The starting design was a 91-residue helical minibinder that laid its first and fourth helices against a loop-rich, largely acidic face of a Streptomyces acyl carrier protein. All structures and binding outcomes here come from computed models of the interface, and none has been checked by experiment.

Target sequence: MTNHPHGQSPVAEGDVVAHLGRLLAEMLELEPELIDPDLPLSAYGIDSMTSTRLTEVLERRYEVSLRPGLLFDRPSIAEVAQEVMALLAPAPGTAAG

Starting binder: MSKKEAKEIKKIFAILKNLLKKFLKKESRKGKRYKKIKKFLKIVENADPSDPEHIRELLAALRQLVNFSPFFGDLYDWAERKLGRFLEENQ

Predicted complex (target, then binder):
């Protein structure tokens, strides 16, 4: 097992934010510069089918299980990225010292 | 207001303008929503990002849309958070 004992994940939150931003821009046919990480995804007008596809892409790419209904809480890109990062992080108090 | 702050506000205006243009294309020309979105678009197109009164006018116009859809409610909440900081300096 090749863990990085200095507490860094191979996936950074910024990488997740950038990936989600590109996916949204493509799905919505928007210029990437118009994607704001703090704007709730619902404000872009995504439908339930797009929401499900987005969830599936994230779960497959990062090998995480997102809680059901995450997108019903109307998160921003940044909030979804934080959820992914929390699922990738070791549980609190399990650091190999 | 700094030049960096005005650039941030201009980007926020661009996001609002482009998103509401996409919503306008989906709206019936006969709907009340169409008229209010067009009014908002005229305001954002003429707004000076360094002028707090233009920011206040823009937010007021956007607030008139919140009852039409959850999308506009979320958009207004976001815009008020992003722009409200710049209004605190100009009581």

From binder helix 1, Ile15 and Asn18 rested on the target's Leu34, Leu19 on its Tyr44 and Phe23 on its Gly45, while Lys22 hydrogen-bonded to its Leu28 backbone. From helix 4, Phe71, Asp74, Leu75 and Trp78 covered the target stretch from Asp36 to Gly45, and Lys82 formed salt bridges with target Asp36 and Asp38. Each mutant was built on the best binder up to that point, which I call the parent.

The first mutant was D74N. Binder Asp74 had a salt bridge to the target's Arg74 and a hydrogen bond to its Ser42, and lay against its Pro40 and Ala43. The result was a large predicted loss, and the binder could no longer be placed reliably. Removing the charge that paired with the arginine probably contributed.

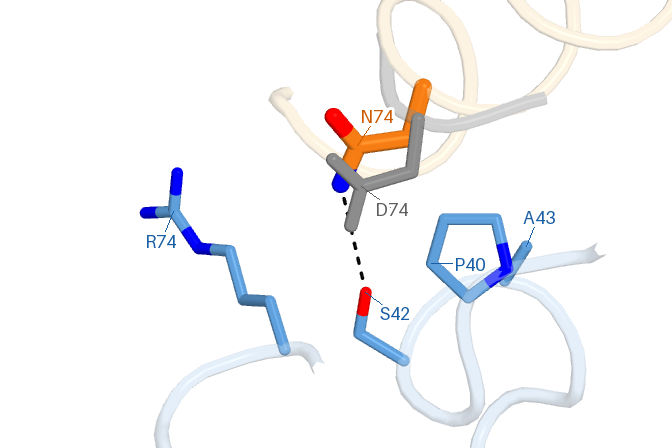
D74N, with the old side chain in gray, the new one in orange, and target Pro40, Ser42, Ala43 and Arg74 in blue. Throughout, dashed lines are the polar contacts of just the one model drawn; the text follows the consensus of the predictions, so the two can differ.

K11Y/W78N replaced a lysine that grazed target Glu33 and a tryptophan that hydrogen-bonded to target Asp36 while covering Asp38, Leu39 and Pro40. The pair was predicted to destabilize the complex severely, leaving no dependable binding mode. Loss of the broad indole ring is the likelier cause, though the two mutations were not separated.

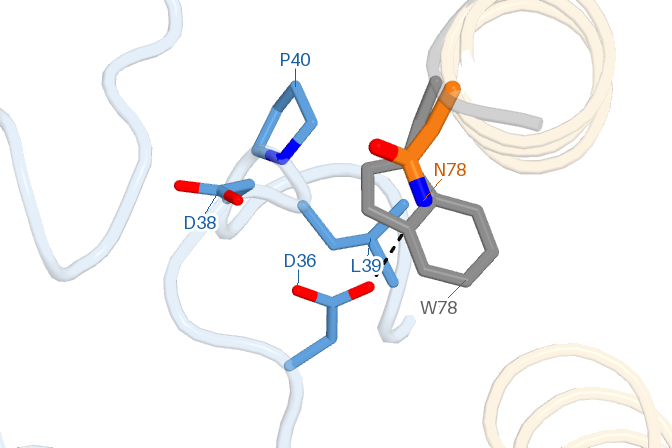
W78N beside target Asp36, Asp38, Leu39 and Pro40.

N18Q lengthened an amide side chain that sat on target Leu34. Predicted binding was essentially unchanged, so the parent stayed. Gln18 also reached the target's Leu30 and hydrogen-bonded to its Glu31 backbone, while binder Trp78 slipped off target Pro40. The added contacts may only have paid for ordering a more flexible side chain.

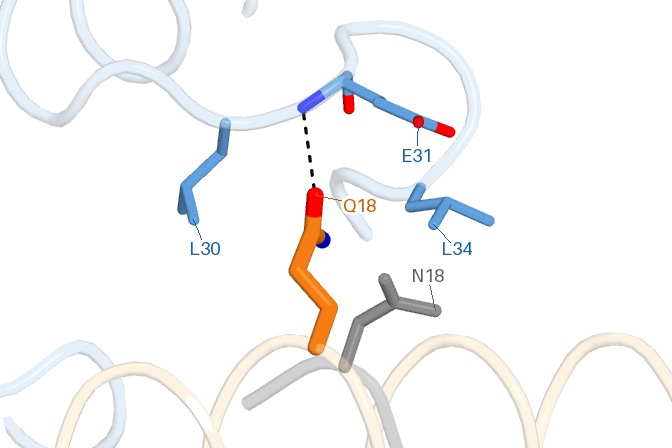
N18Q with target Leu30, Glu31 and Leu34.

K11R changed the lysine that brushed target Glu33. This was a predicted gain, and the mutant became the parent. Arg11 formed a salt bridge with target Asp36, plausibly because the guanidinium group reaches farther and pairs well with a carboxylate. Elsewhere, binder Phe71 picked up target Ala43, binder Trp78 lost target Pro40, and binder Glu8 now sat near the like-charged target Asp36.

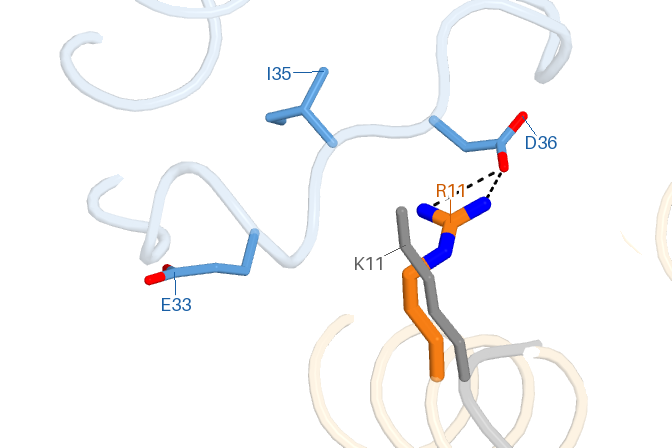
K11R near target Glu33, Ile35 and Asp36.

F71E/W78Q exchanged two aromatics, Phe71 from its place on target Ala43, Tyr44 and Gly45, and Trp78 from target Asp36, Asp38 and Leu39. The predicted effect was strongly negative, with no trustworthy docked structure. Losing both rings and adding an acid near an acidic surface could each have played a part.

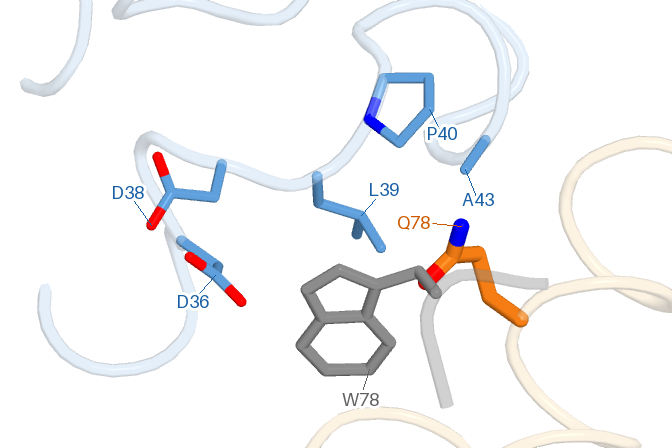
W78Q among target Asp36, Asp38, Leu39, Pro40 and Ala43.

F71Y added a hydroxyl to the ring lying on target Ala43, Tyr44 and Gly45. The prediction hardly moved, and the mutation was not kept. Tyr71 only skimmed target Ser42 and Ala43, which suggests that the phenylalanine's particular packing was not essential.

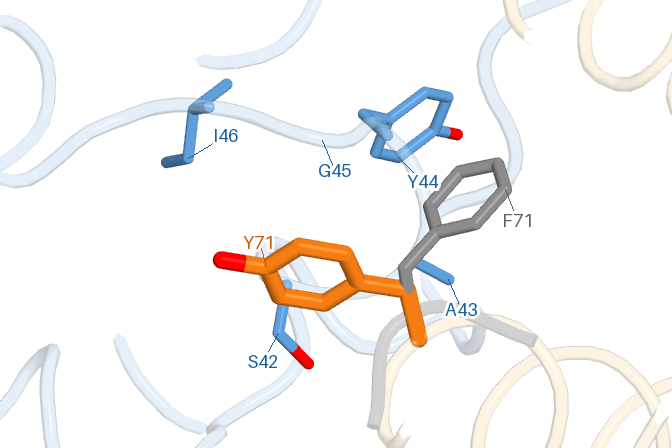
F71Y along the target segment from Ser42 to Ile46.

D74A trimmed away the carboxylate that engaged target Ser42 and Arg74. It was predicted to diminish binding. Binder Ala74 still touched target Pro40 but made neither polar interaction, again pointing to a role for the acid. The contacts do not explain why asparagine had been more damaging, although that mutant had a different parent.

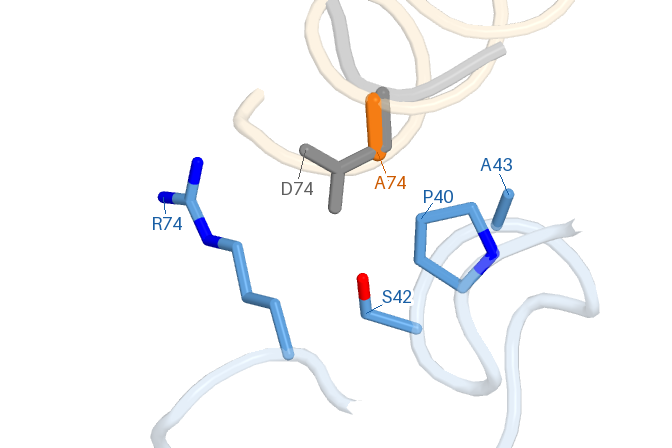
D74A facing target Pro40, Ser42, Ala43 and Arg74.

E8F/L75A removed the glutamate near target Asp36 and shortened a leucine that contacted target Leu39 and Ala43. The net predicted effect was neutral, and the parent was retained. Phe8 found no lasting partner and Ala75 was almost out of reach, while binder Arg11 gained hydrogen bonds to the target backbone at Glu33 and Ile35. Relieved repulsion may have offset lost packing, or neither may have mattered much.

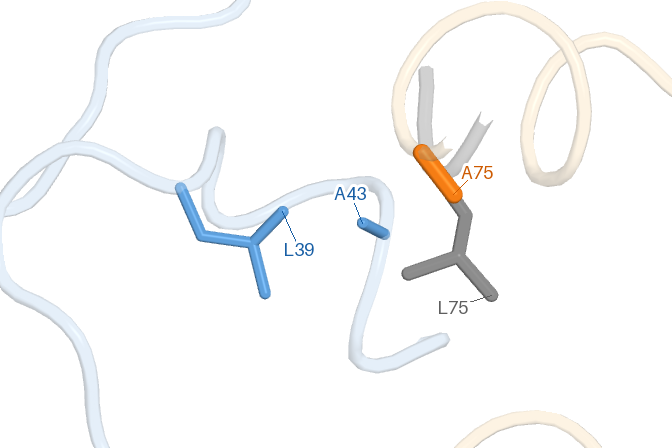
L75A opposite target Leu39 and Ala43.

R11S put a small polar residue in place of the arginine paired with target Asp36. A predicted loss followed. Ser11 made no persistent contact, and although binder Glu8 no longer sat close to that aspartate, this apparently did not make up for the missing salt bridge.

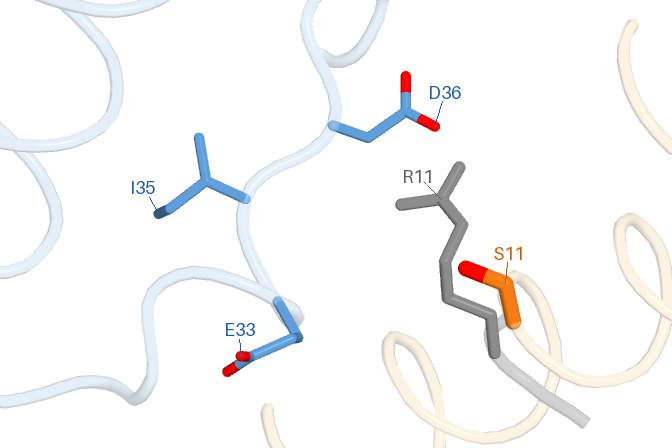
R11S with target Glu33, Ile35 and Asp36.

E8L/D74E altered both the glutamate near target Asp36 and the aspartate held by target Pro40, Ser42 and Arg74. Together they were predicted to destabilize the complex. Leu8 did not engage, and binder Glu74 kept the salt bridge but lost the hydrogen bond to target Ser42. Binder Phe71 and Leu75 also shed some packing. The longer acid may fit this spot poorly, but a contribution from E8L cannot be excluded.

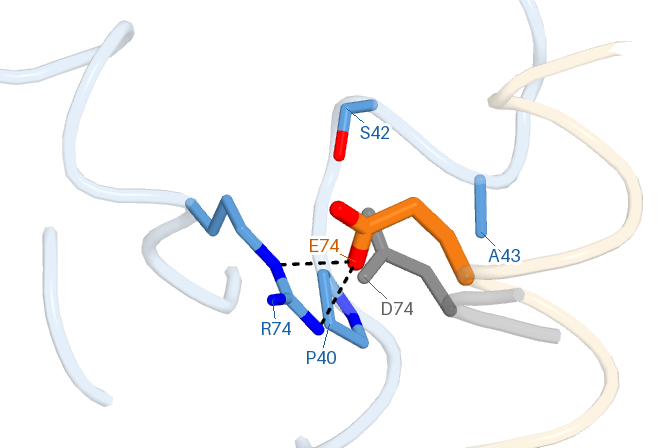
D74E next to target Pro40, Ser42, Ala43 and Arg74.

R11I swapped the arginine bridging to target Asp36 for a branched hydrophobe. The predicted effect was negative. Ile11 had no stable contact, and the binder's Phe71 and Leu75 came away from target Gly45 and Ala43, respectively. Taken with serine and the original lysine, this suggests that the position benefits from both positive charge and arginine's reach.

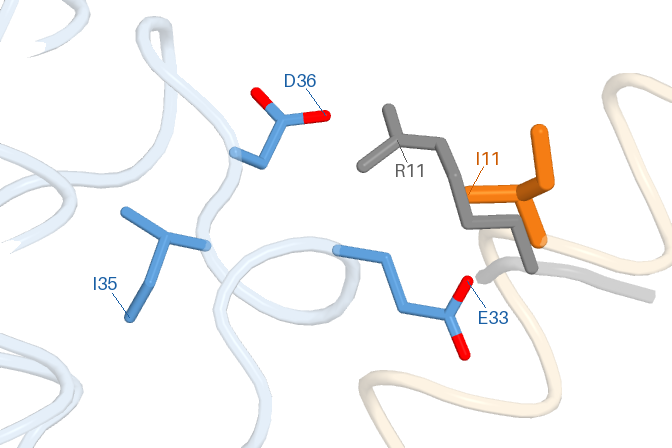
R11I alongside target Glu33, Ile35 and Asp36.

L75I moved the branch point of the leucine resting on target Leu39 and Ala43. Predicted binding stayed level, and the leucine was kept. Ile75 made only glancing contact with target Ala43, and binder Lys22 and Phe71 each lost some packing. As with the alanine mutant, a snug fit here seemed dispensable.

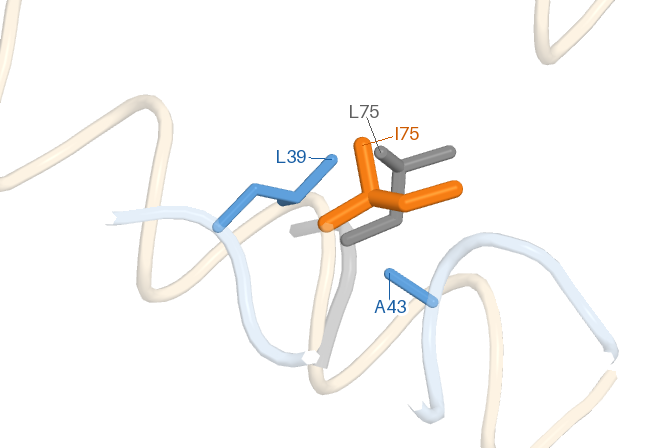
L75I with target Leu39 and Ala43.

W78R changed only the tryptophan that hydrogen-bonded to target Asp36 and spread over Asp38 and Leu39. It was predicted to diminish binding sharply, and no convincing complex emerged. Arginine might seem a natural partner for two aspartates, but the site probably depends on the indole's combination of a rigid nonpolar face and a hydrogen-bond donor. Losing that could also account for the two double mutants that removed Trp78.

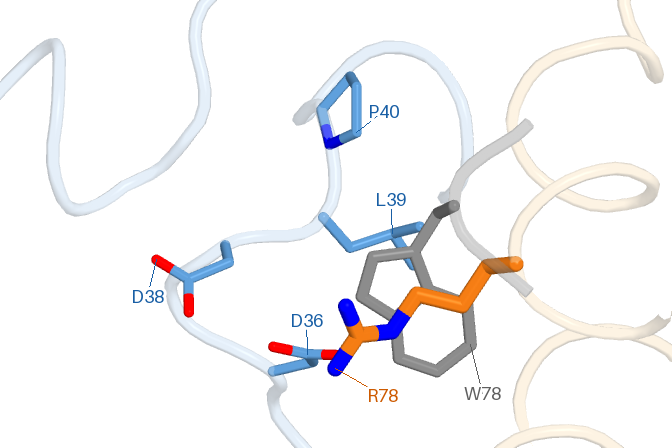
W78R against target Asp36, Asp38, Leu39 and Pro40.

R81N replaced an arginine in marginal contact with target Asp38. It made no appreciable difference to the prediction and was not carried forward. Asn81 had no regular partner, so the arginine had probably contributed little despite its complementary charge.

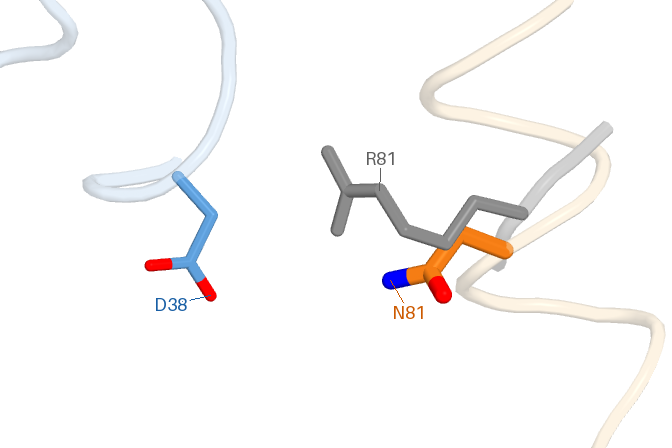
R81N near target Asp38.

P70I substituted a helix 4 proline that had no consistent contact with the target. The mutation was predicted to boost binding and joined K11R in the parent. Ile70 leaned on target Arg74, while binder Phe71 lost touch with target Gly45. The likely benefit was nonpolar packing against the arginine's long side chain, though replacing a proline may also have eased the local backbone.

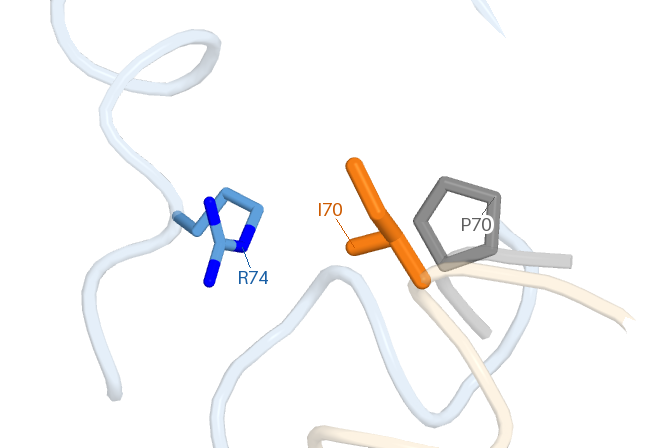
P70I beside target Arg74.

I37V/F71R combined a change in helix 2, where Ile37 did not engage the target, with replacement of Phe71, which in this parent lay against target Ser42. The pair was predicted to stabilize the complex, and both mutations were kept. Val37 stayed out of the interface, whereas Arg71 hydrogen-bonded to the target backbone at Ala43 and Tyr44 and packed against its Ala43 and Gly45. Arginine is a good donor to exposed carbonyls, making it the more plausible contributor, but neither mutation was tested alone.

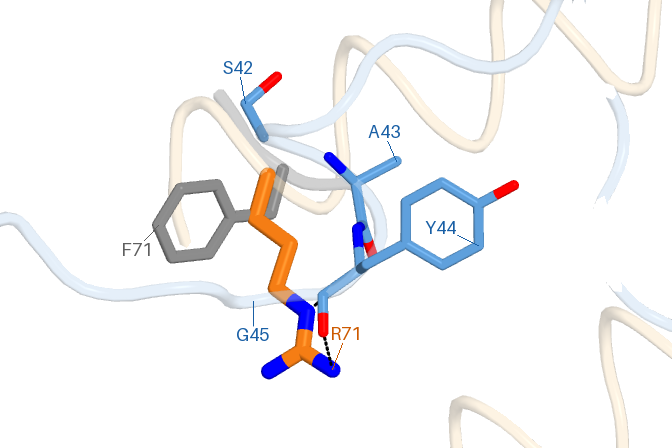
F71R with target Ser42, Ala43, Tyr44 and Gly45.

The best design overall was therefore K11R/I37V/P70I/F71R, a large predicted gain over the start, with a confidently modelled interface.

Final binder: MSKKEAKEIKRIFAILKNLLKKFLKKESRKGKRYKKVKKFLKIVENADPSDPEHIRELLAALRQLVNFSIRFGDLYDWAERKLGRFLEENQ

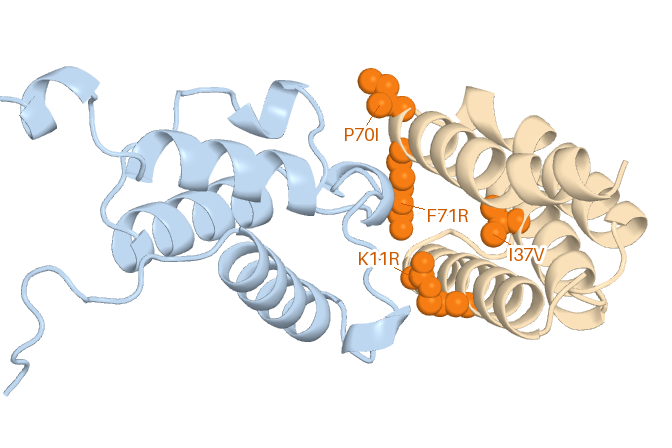
The final complex, with the target in pale blue, the binder in pale orange and the side chains that differ from the start as orange spheres.

For this target, the predictions favor a binder anchored by tryptophan at position 78, over the target's Asp36 to Leu39 loop, and aspartate at 74, meeting both its Ser42 and Arg74. They also favor arginine at 11 to pair with target Asp36, isoleucine at 70 against target Arg74, and probably arginine at 71 to bond with the target backbone. Binder Ile15, Leu19, Lys22 and Lys82 made contacts in both the starting and final models, but their importance was never probed.

The changes to avoid, by these predictions, are polar or charged replacements for binder Trp78, neutralizing or probably lengthening binder Asp74, and short uncharged residues at 11. Binder positions 18, 75 and 81 tolerated the mutations tried without any predicted benefit. Positive charge appeared useful on this acidic face where it reached a specific carboxylate or backbone partner, and it was no substitute for the tryptophan.